# Shaping a nanobody against YhjQ

Our target is the putative cysteine-rich protein YhjQ.

Target sequence: MVANNKSRECIEACNDCVEACEACITACLRENDVKMMAKCIQLCRDCADICSLCARFEARESQFAKKLCALCADICDACAAECGKHKAEQCKKCAEECRKCAEECRKMAA

Starting nanobody, numbered sequentially along the chain: QVQLVESGGGSVQAGGSLRLSCAASGYTGYIELVAWFRQAPGKGDERVAVIIPETNHPNYADSVKGRFTISQDNAKNTVYLQMNSLKPEDTALYYCASISYDDKSGVKINWGQGTQVTVSS

Here is the predicted structure of the unmutated complex.
Amino acid sequence: MVANNKSRECIEACNDCVEACEACITACLRENDVKMMAKCIQLCRDCADICSLCARFEARESQFAKKLCALCADICDACAAECGKHKAEQCKKCAEECRKCAEECRKMAA
Amino acid sequence: QVQLVESGGGSVQAGGSLRLSCAASGYTGYIELVAWFRQAPGKGDERVAVIIPETNHPNYADSVKGRFTISQDNAKNTVYLQMNSLKPEDTALYYCASISYDDKSGVKINWGQGTQVTVSS
Repeated sequence: MVANNKSRECIEACNDCVEACEACITACLRENDVKMMAKCIQLCRDCADICSLCARFEARESQFAKKLCALCADICDACAAECGKHKAEQCKKCAEECRKCAEECRKMAA
Repeated sequence: QVQLVESGGGSVQAGGSLRLSCAASGYTGYIELVAWFRQAPGKGDERVAVIIPETNHPNYADSVKGRFTISQDNAKNTVYLQMNSLKPEDTALYYCASISYDDKSGVKINWGQGTQVTVSS
């Protein structure tokens, strides 16, 4: 059985964050000044990577899920801060989803 | 194989300082995040500090803000935790963890064995 409601909410937030980060990467690649977007792209990649891993660990009820969620929240915060600097709609959505994901991951890690 | 080796632990009086090192070897890709955790006797694990190497951005648990500083030396693949104004409550096994990526293995989390810190009153 998938774990409690906190785990389901965290998994959902992680998956939403993956989707938003990937969409943000695509939006950043459409910008004329790729140098300006490079940090955003890199953090979105890292965030998508760890959120994907976090969702899997939670779904399988890994004994390490709480520790990974704490780290996931840290990356999501960094990604949200960087994405929030940019006006593209996908970057705004990414920042919102990363903030929500960090919040849910912290609840799971507590 | 990726290995994380901690060092710098030991015994110190309250108010003292210690510097922990987390030396990394065996990576074939890049490191997305390095963190320090601690496990006090009879307690669960606490994430104490984290650094994101790409941005050199640190974050800290509230319990250690202002007293602990995380830093990195990428030339040595080493992350440090400077611990000042130590309290008996900081007594714990301190261990590092990393999240890394490479093209063959994908995203991995790696755990160190830990180094003991004991703070006496």

Everything we say about structures and binding comes from computational prediction, and none of it has been measured.

## Facing the target's Asp74 and Leu71

We begin in the binder's CDR2 loop, swapping asparagine 59 to aspartate. Predicted binding is much weaker, so the starting design remains our baseline. Asn59 only grazes the target's Asp74, and with aspartate there is no reliable pose to inspect. We can suspect repulsion from putting one negative charge beside another.

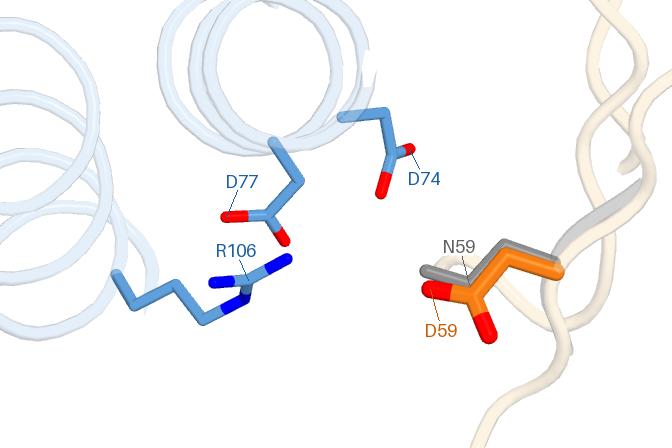
Asparagine 59 to aspartate near target Asp74, Asp77 and Arg106, with the old side chain gray, the new one orange and target residues blue. These views use one predicted model apiece and draw its polar contacts as dashes; the text follows the consensus of the predictions, so the two can differ.

Round two combines alanine 35 to glycine, threonine 55 to proline and isoleucine 99 to phenylalanine. The modelled interaction gets far weaker, and we keep none of them. In the baseline, Ala35 brushes the target's Leu71, Thr55 rests on its Lys39 and Leu43, and Ile99 lies against its Ile50 and Leu71. The variant has no trustworthy pose, and we cannot single out a culprit.

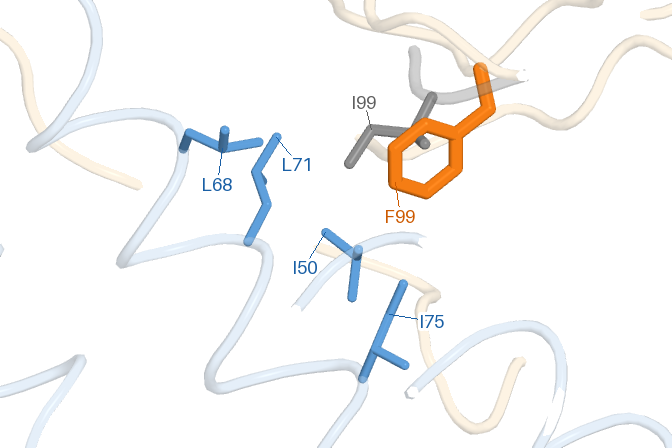
Isoleucine 99 to phenylalanine, overlaid on the earlier design's pose, with target Ile50, Leu68, Leu71 and Ile75.

Next we take valine 50 to leucine. Predicted binding weakens sharply, and the baseline stands. The binder's Val50 sits against the target's Asp74, while the leucine variant finds no convincing placement. Perhaps there is no room for a longer side chain.

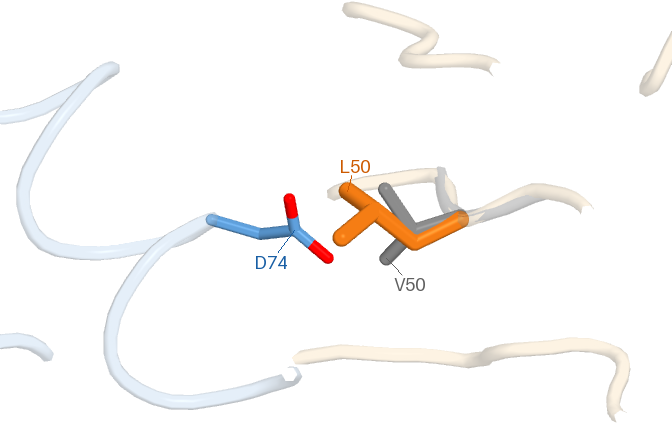
Valine 50 to leucine, overlaid on the earlier design's pose, beside target Asp74.

Now try isoleucine 99 to aspartate, in CDR3. The modelled interaction is much weaker, so isoleucine stays. The variant's pose is uncertain, but remember what Ile99 touches: the target's Ile50 and Leu71, both hydrophobic. Burying a charge there would mean stripping away its water with little in return.

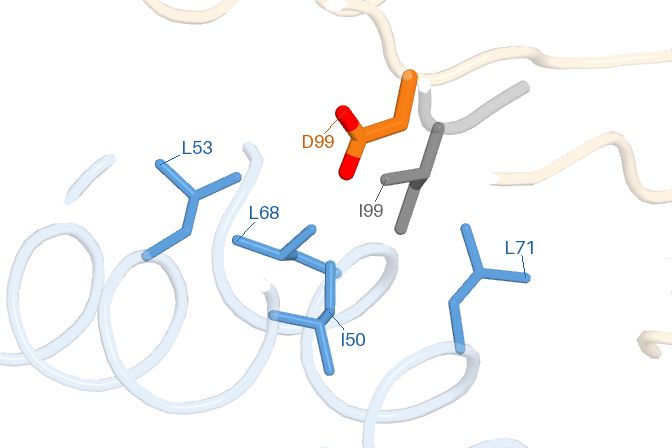
Isoleucine 99 to aspartate among target Ile50, Leu53, Leu68 and Leu71.

## Around the target's Asp46 and Asp49

In round five we swap glutamate 32 to valine, in CDR1. Predicted binding is much stronger, and this becomes the baseline. Glu32 presses its negative charge against the target's Asp46 and Asp49. Valine keeps the contact with Asp46 but carries no charge, so relief of repulsion is the likely explanation. Elsewhere, the binder's Ile109 settles against the target's Leu53 and Leu68.

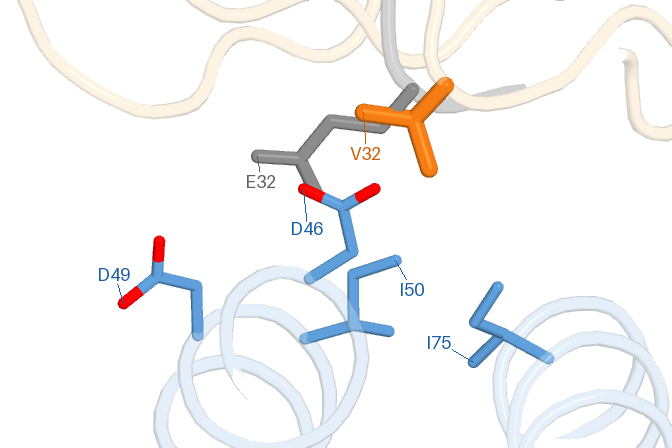
Glutamate 32 to valine, with target Asp46, Asp49, Ile50 and Ile75.

On top of that, we change tyrosine 101 to arginine. The modelled interaction gets stronger, and we carry the swap forward. Tyr101 hardly reaches the target's Arg45 and Asp49. Arginine forms salt bridges with Asp46 and Asp49 and a hydrogen bond to the backbone of Arg45, despite approaching that residue's positive charge. Meanwhile, the binder's Tyr30 trades its hydrogen bond to target Gln42 for simple packing, and its Trp111 leaves target Phe64. A positive charge suits these aspartates, though one comparison cannot tell us whether gaining arginine or losing tyrosine matters more.

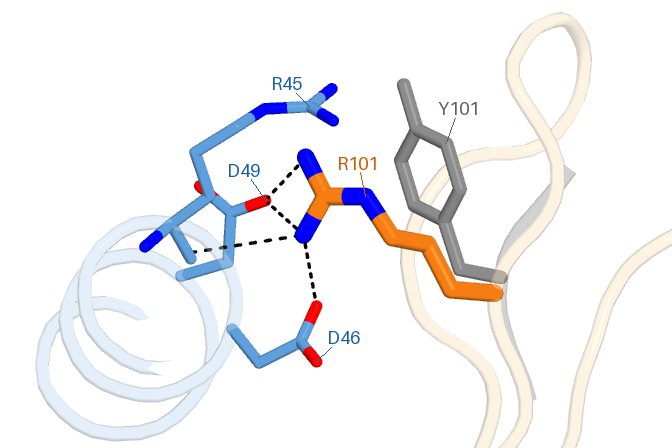
Tyrosine 101 to arginine beside target Arg45, Asp46 and Asp49.

## Along CDR2 and CDR3

Round seven takes histidine 57 to tyrosine. Predicted binding is essentially unchanged, and we keep histidine. Neither side chain makes lasting contact with the target, which is presumably why the choice matters so little.

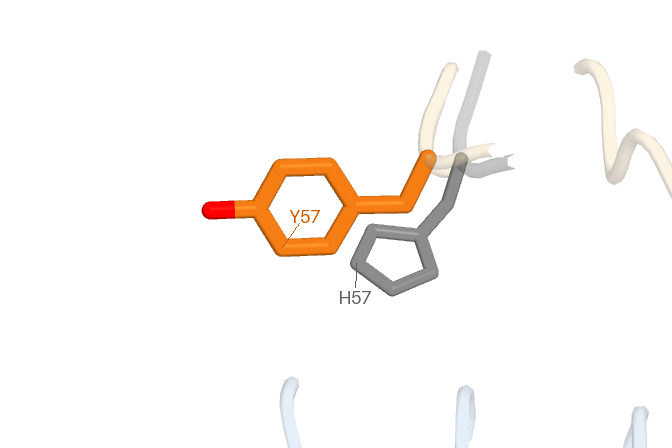
Histidine 57 to tyrosine, with no target residue near enough to draw.

What about isoleucine 99 to valine? The modelled interaction gets weaker, so the baseline holds. Valine, a carbon shorter, still touches the target's Leu71 but contacts Ile75 in place of Ile50. Other contacts shift too: the binder's Ile109 loses target Leu53 and Phe57, its Ile52 loses target Ile75, and its Arg47 approaches the like charge of target Arg106. New packing by binder Leu33 and Phe37 apparently does not compensate. Shape seems to matter here as well as hydrophobicity.

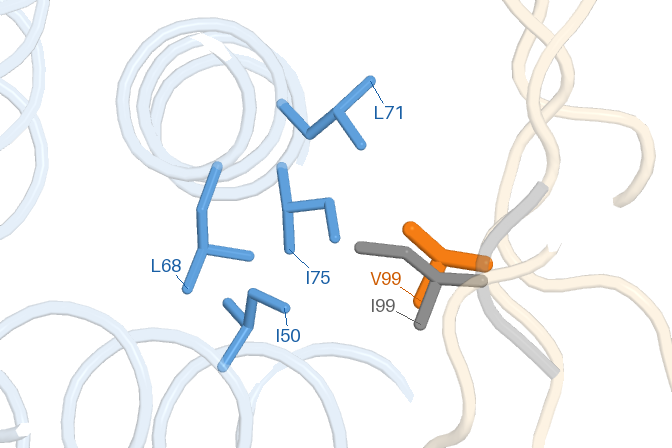
Isoleucine 99 to valine, with target Ile50, Leu68, Leu71 and Ile75.

Round nine brings together glutamate 54 to isoleucine, valine 107 to leucine and lysine 108 to alanine. Predicted binding is stronger, and all three enter the baseline. Ile54 keeps the glutamate's contacts with the target's Lys39 and Gln42 and adds Leu43. Leu107 keeps the valine's contact with target Asp49 and extends to Ile50. Position 108 has no consistent contact before or after, and the binder's Ile109 lets go of target Phe57. Extra hydrophobic packing is a plausible explanation, but we cannot credit any single swap.

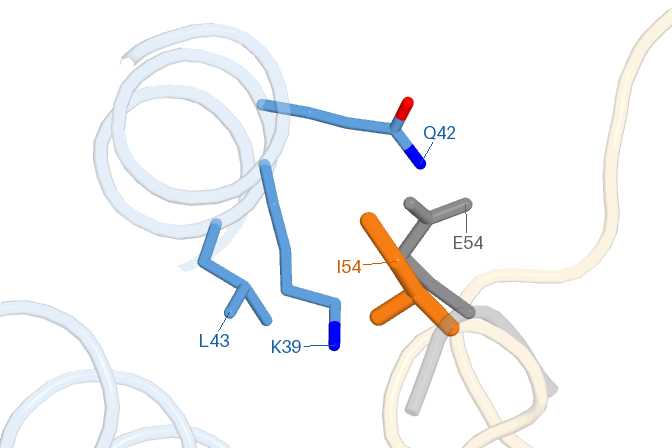
Glutamate 54 to isoleucine beside target Lys39, Gln42 and Leu43.

We go on with aspartate 103 to tyrosine. The modelled interaction stays about level, and we leave this swap behind. Asp103 only skims the target's Arg45, and tyrosine makes no steady contact, so there seems to be little to lose or gain.

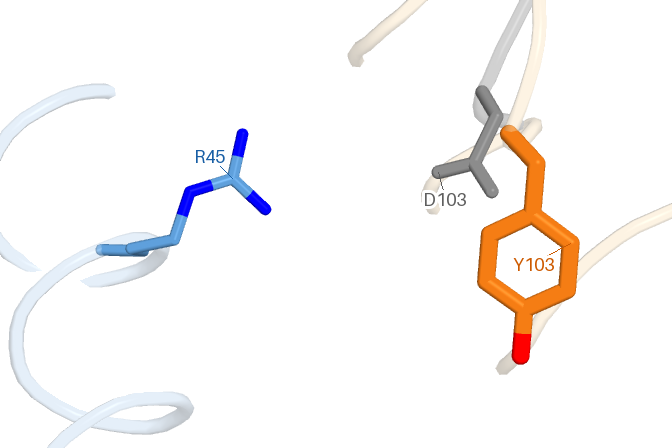
Aspartate 103 to tyrosine near target Arg45.

Then comes isoleucine 99 to histidine. Predicted binding is far weaker, and Ile99 remains. Histidine touches the same target residues, Ile50 and Leu71, so the contacts alone do not explain the drop. A flat, polar ring probably fits that hydrophobic surface poorly, in keeping with the preference for isoleucine over both aspartate and valine.

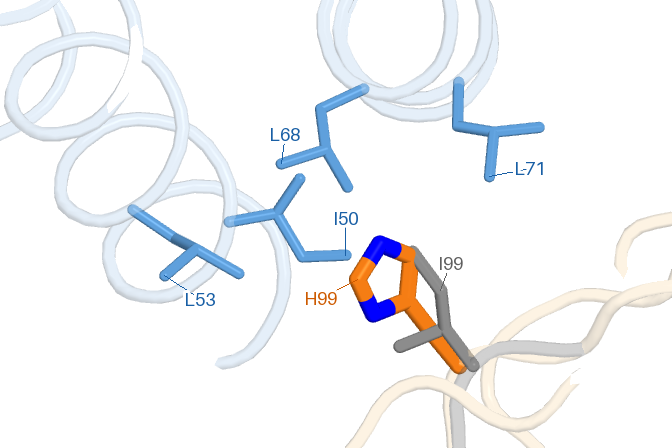
Isoleucine 99 to histidine among target Ile50, Leu53, Leu68 and Leu71.

## The target helix from Gln42 to Asp49

In round twelve, we swap tyrosine 30 to lysine. There is no real change in predicted binding, and we keep tyrosine. Tyr30 lies against the target's Gln42 and Asp46 and hydrogen-bonds to the latter. Lysine only brushes Gln42, while the binder's Thr55 picks up target Leu43. That hydrogen bond looks dispensable.

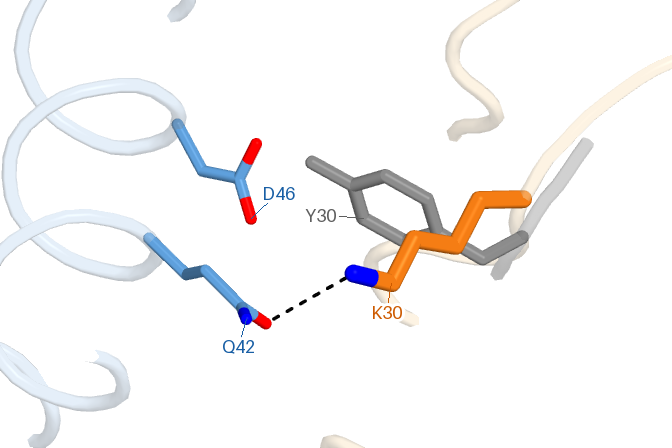
Tyrosine 30 to lysine beside target Gln42 and Asp46.

Now we take arginine 101 to tryptophan. The modelled interaction is about as strong as before, so the baseline stays. Arg101 leans on the target's Arg45 and forms salt bridges with Asp46 and Asp49. Tryptophan gives up those bridges and makes only glancing contact with Arg45 and Asp49, at no evident cost.

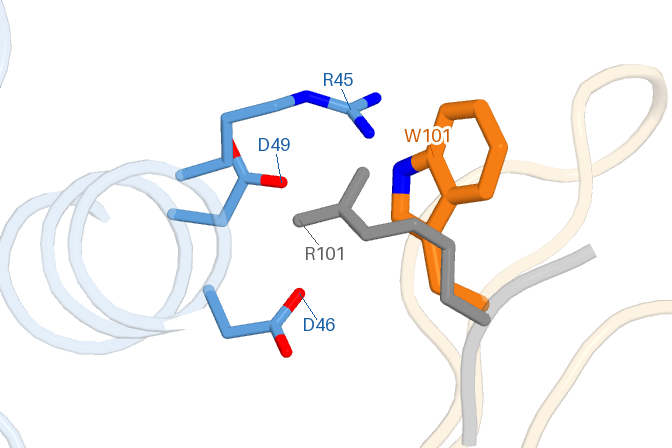
Arginine 101 to tryptophan, with target Arg45, Asp46 and Asp49.

Suppose we change arginine 101 to valine instead. Predicted binding holds steady, and we retain arginine. The salt bridges give way to a faint touch on the target's Asp46, and binder Thr55 gains contact with target Leu43. Bulk does not seem to be required here.

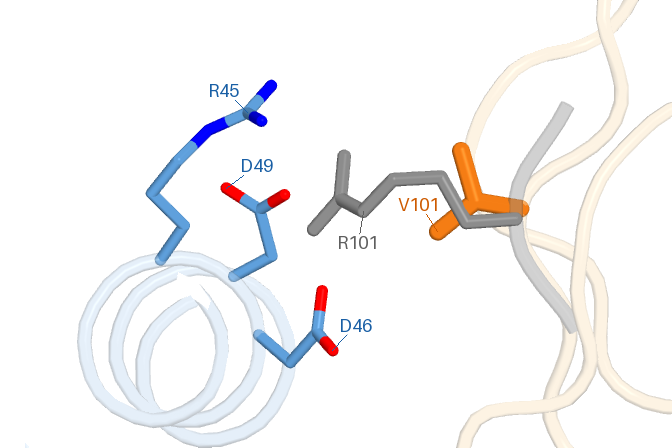
Arginine 101 to valine, with target Arg45, Asp46 and Asp49.

Round fifteen swaps arginine 101 to threonine. The modelled interaction is much the same, and the baseline is unchanged. Threonine, like valine, just grazes the target's Asp46. So we should be wary of crediting salt bridges for the gain in round six. Their benefit may be offset by repulsion from target Arg45, and the contacts leave it unclear why tyrosine fares worse in that earlier design.

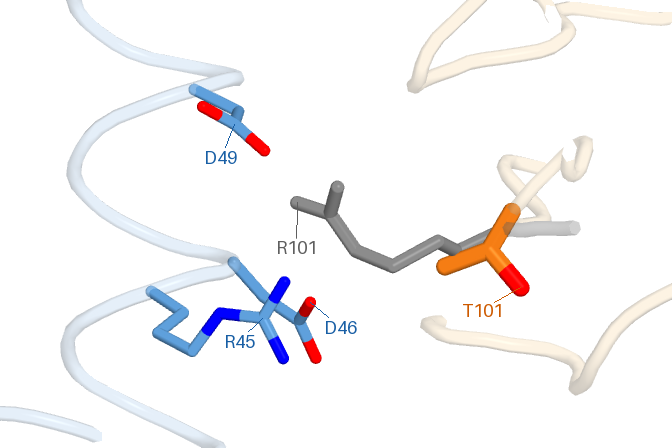
Arginine 101 to threonine, with target Arg45, Asp46 and Asp49.

## Beside the target's Asp74

Here we swap valine 50 to lysine. Predicted binding becomes much weaker, and valine stays. Lysine lies against the target's Asp74, as valine does, but forms no salt bridge with it. The binder's Phe37 loses target Lys67 and its Ile52 loses target Ile75, while its Val32 and Leu33 shift onto Ile75. Leucine and lysine are both longer than valine, so crowding could explain both results.

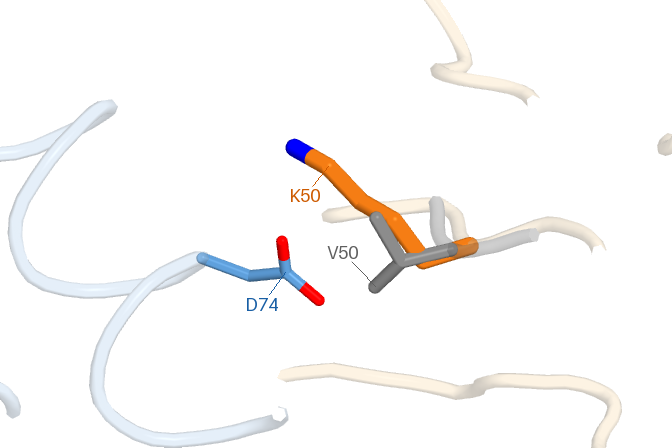
Valine 50 to lysine beside target Asp74.

## The assembled interface

Our best design is the baseline from round nine. It carries glutamate 32 to valine, glutamate 54 to isoleucine, tyrosine 101 to arginine, valine 107 to leucine and lysine 108 to alanine. Its predicted binding is much stronger than the starting design's, and its interface is modelled with confidence.

Its sequence: QVQLVESGGGSVQAGGSLRLSCAASGYTGYIVLVAWFRQAPGKGDERVAVIIPITNHPNYADSVKGRFTISQDNAKNTVYLQMNSLKPEDTALYYCASISRDDKSGLAINWGQGTQVTVSS

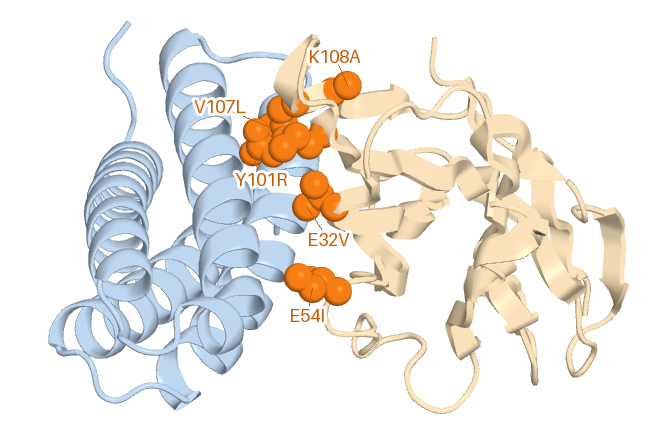
The whole final complex, with the target pale blue, the binder pale orange and side chains that differ from the start as orange spheres.

## What this target asks of a binder

The predictions favor hydrophobic packing against the target's helices, with close attention to size. Keep isoleucine at binder position 99, against target Ile50 and Leu71, and compact valine at 50, against target Asp74. At 32, beside target Asp46, they strongly favor neutral valine over glutamate. Hydrophobic Ile54 and Leu107, reaching target Leu43 and Ile50, are favored as a package with Ala108.

The binder's framework also takes part, although no swap tests it: Phe37 and Trp111 rest on target Lys67, and Arg47 forms a salt bridge with target Asp74. Positions 30, 57 and 103 tolerate the alternatives we try, and 101 does about equally well with arginine, tryptophan, valine or threonine.

What should we avoid? The predictions disfavor acidic side chains at 32 and 59, near the target's aspartates, longer side chains at 50, and polar or smaller ones at 99.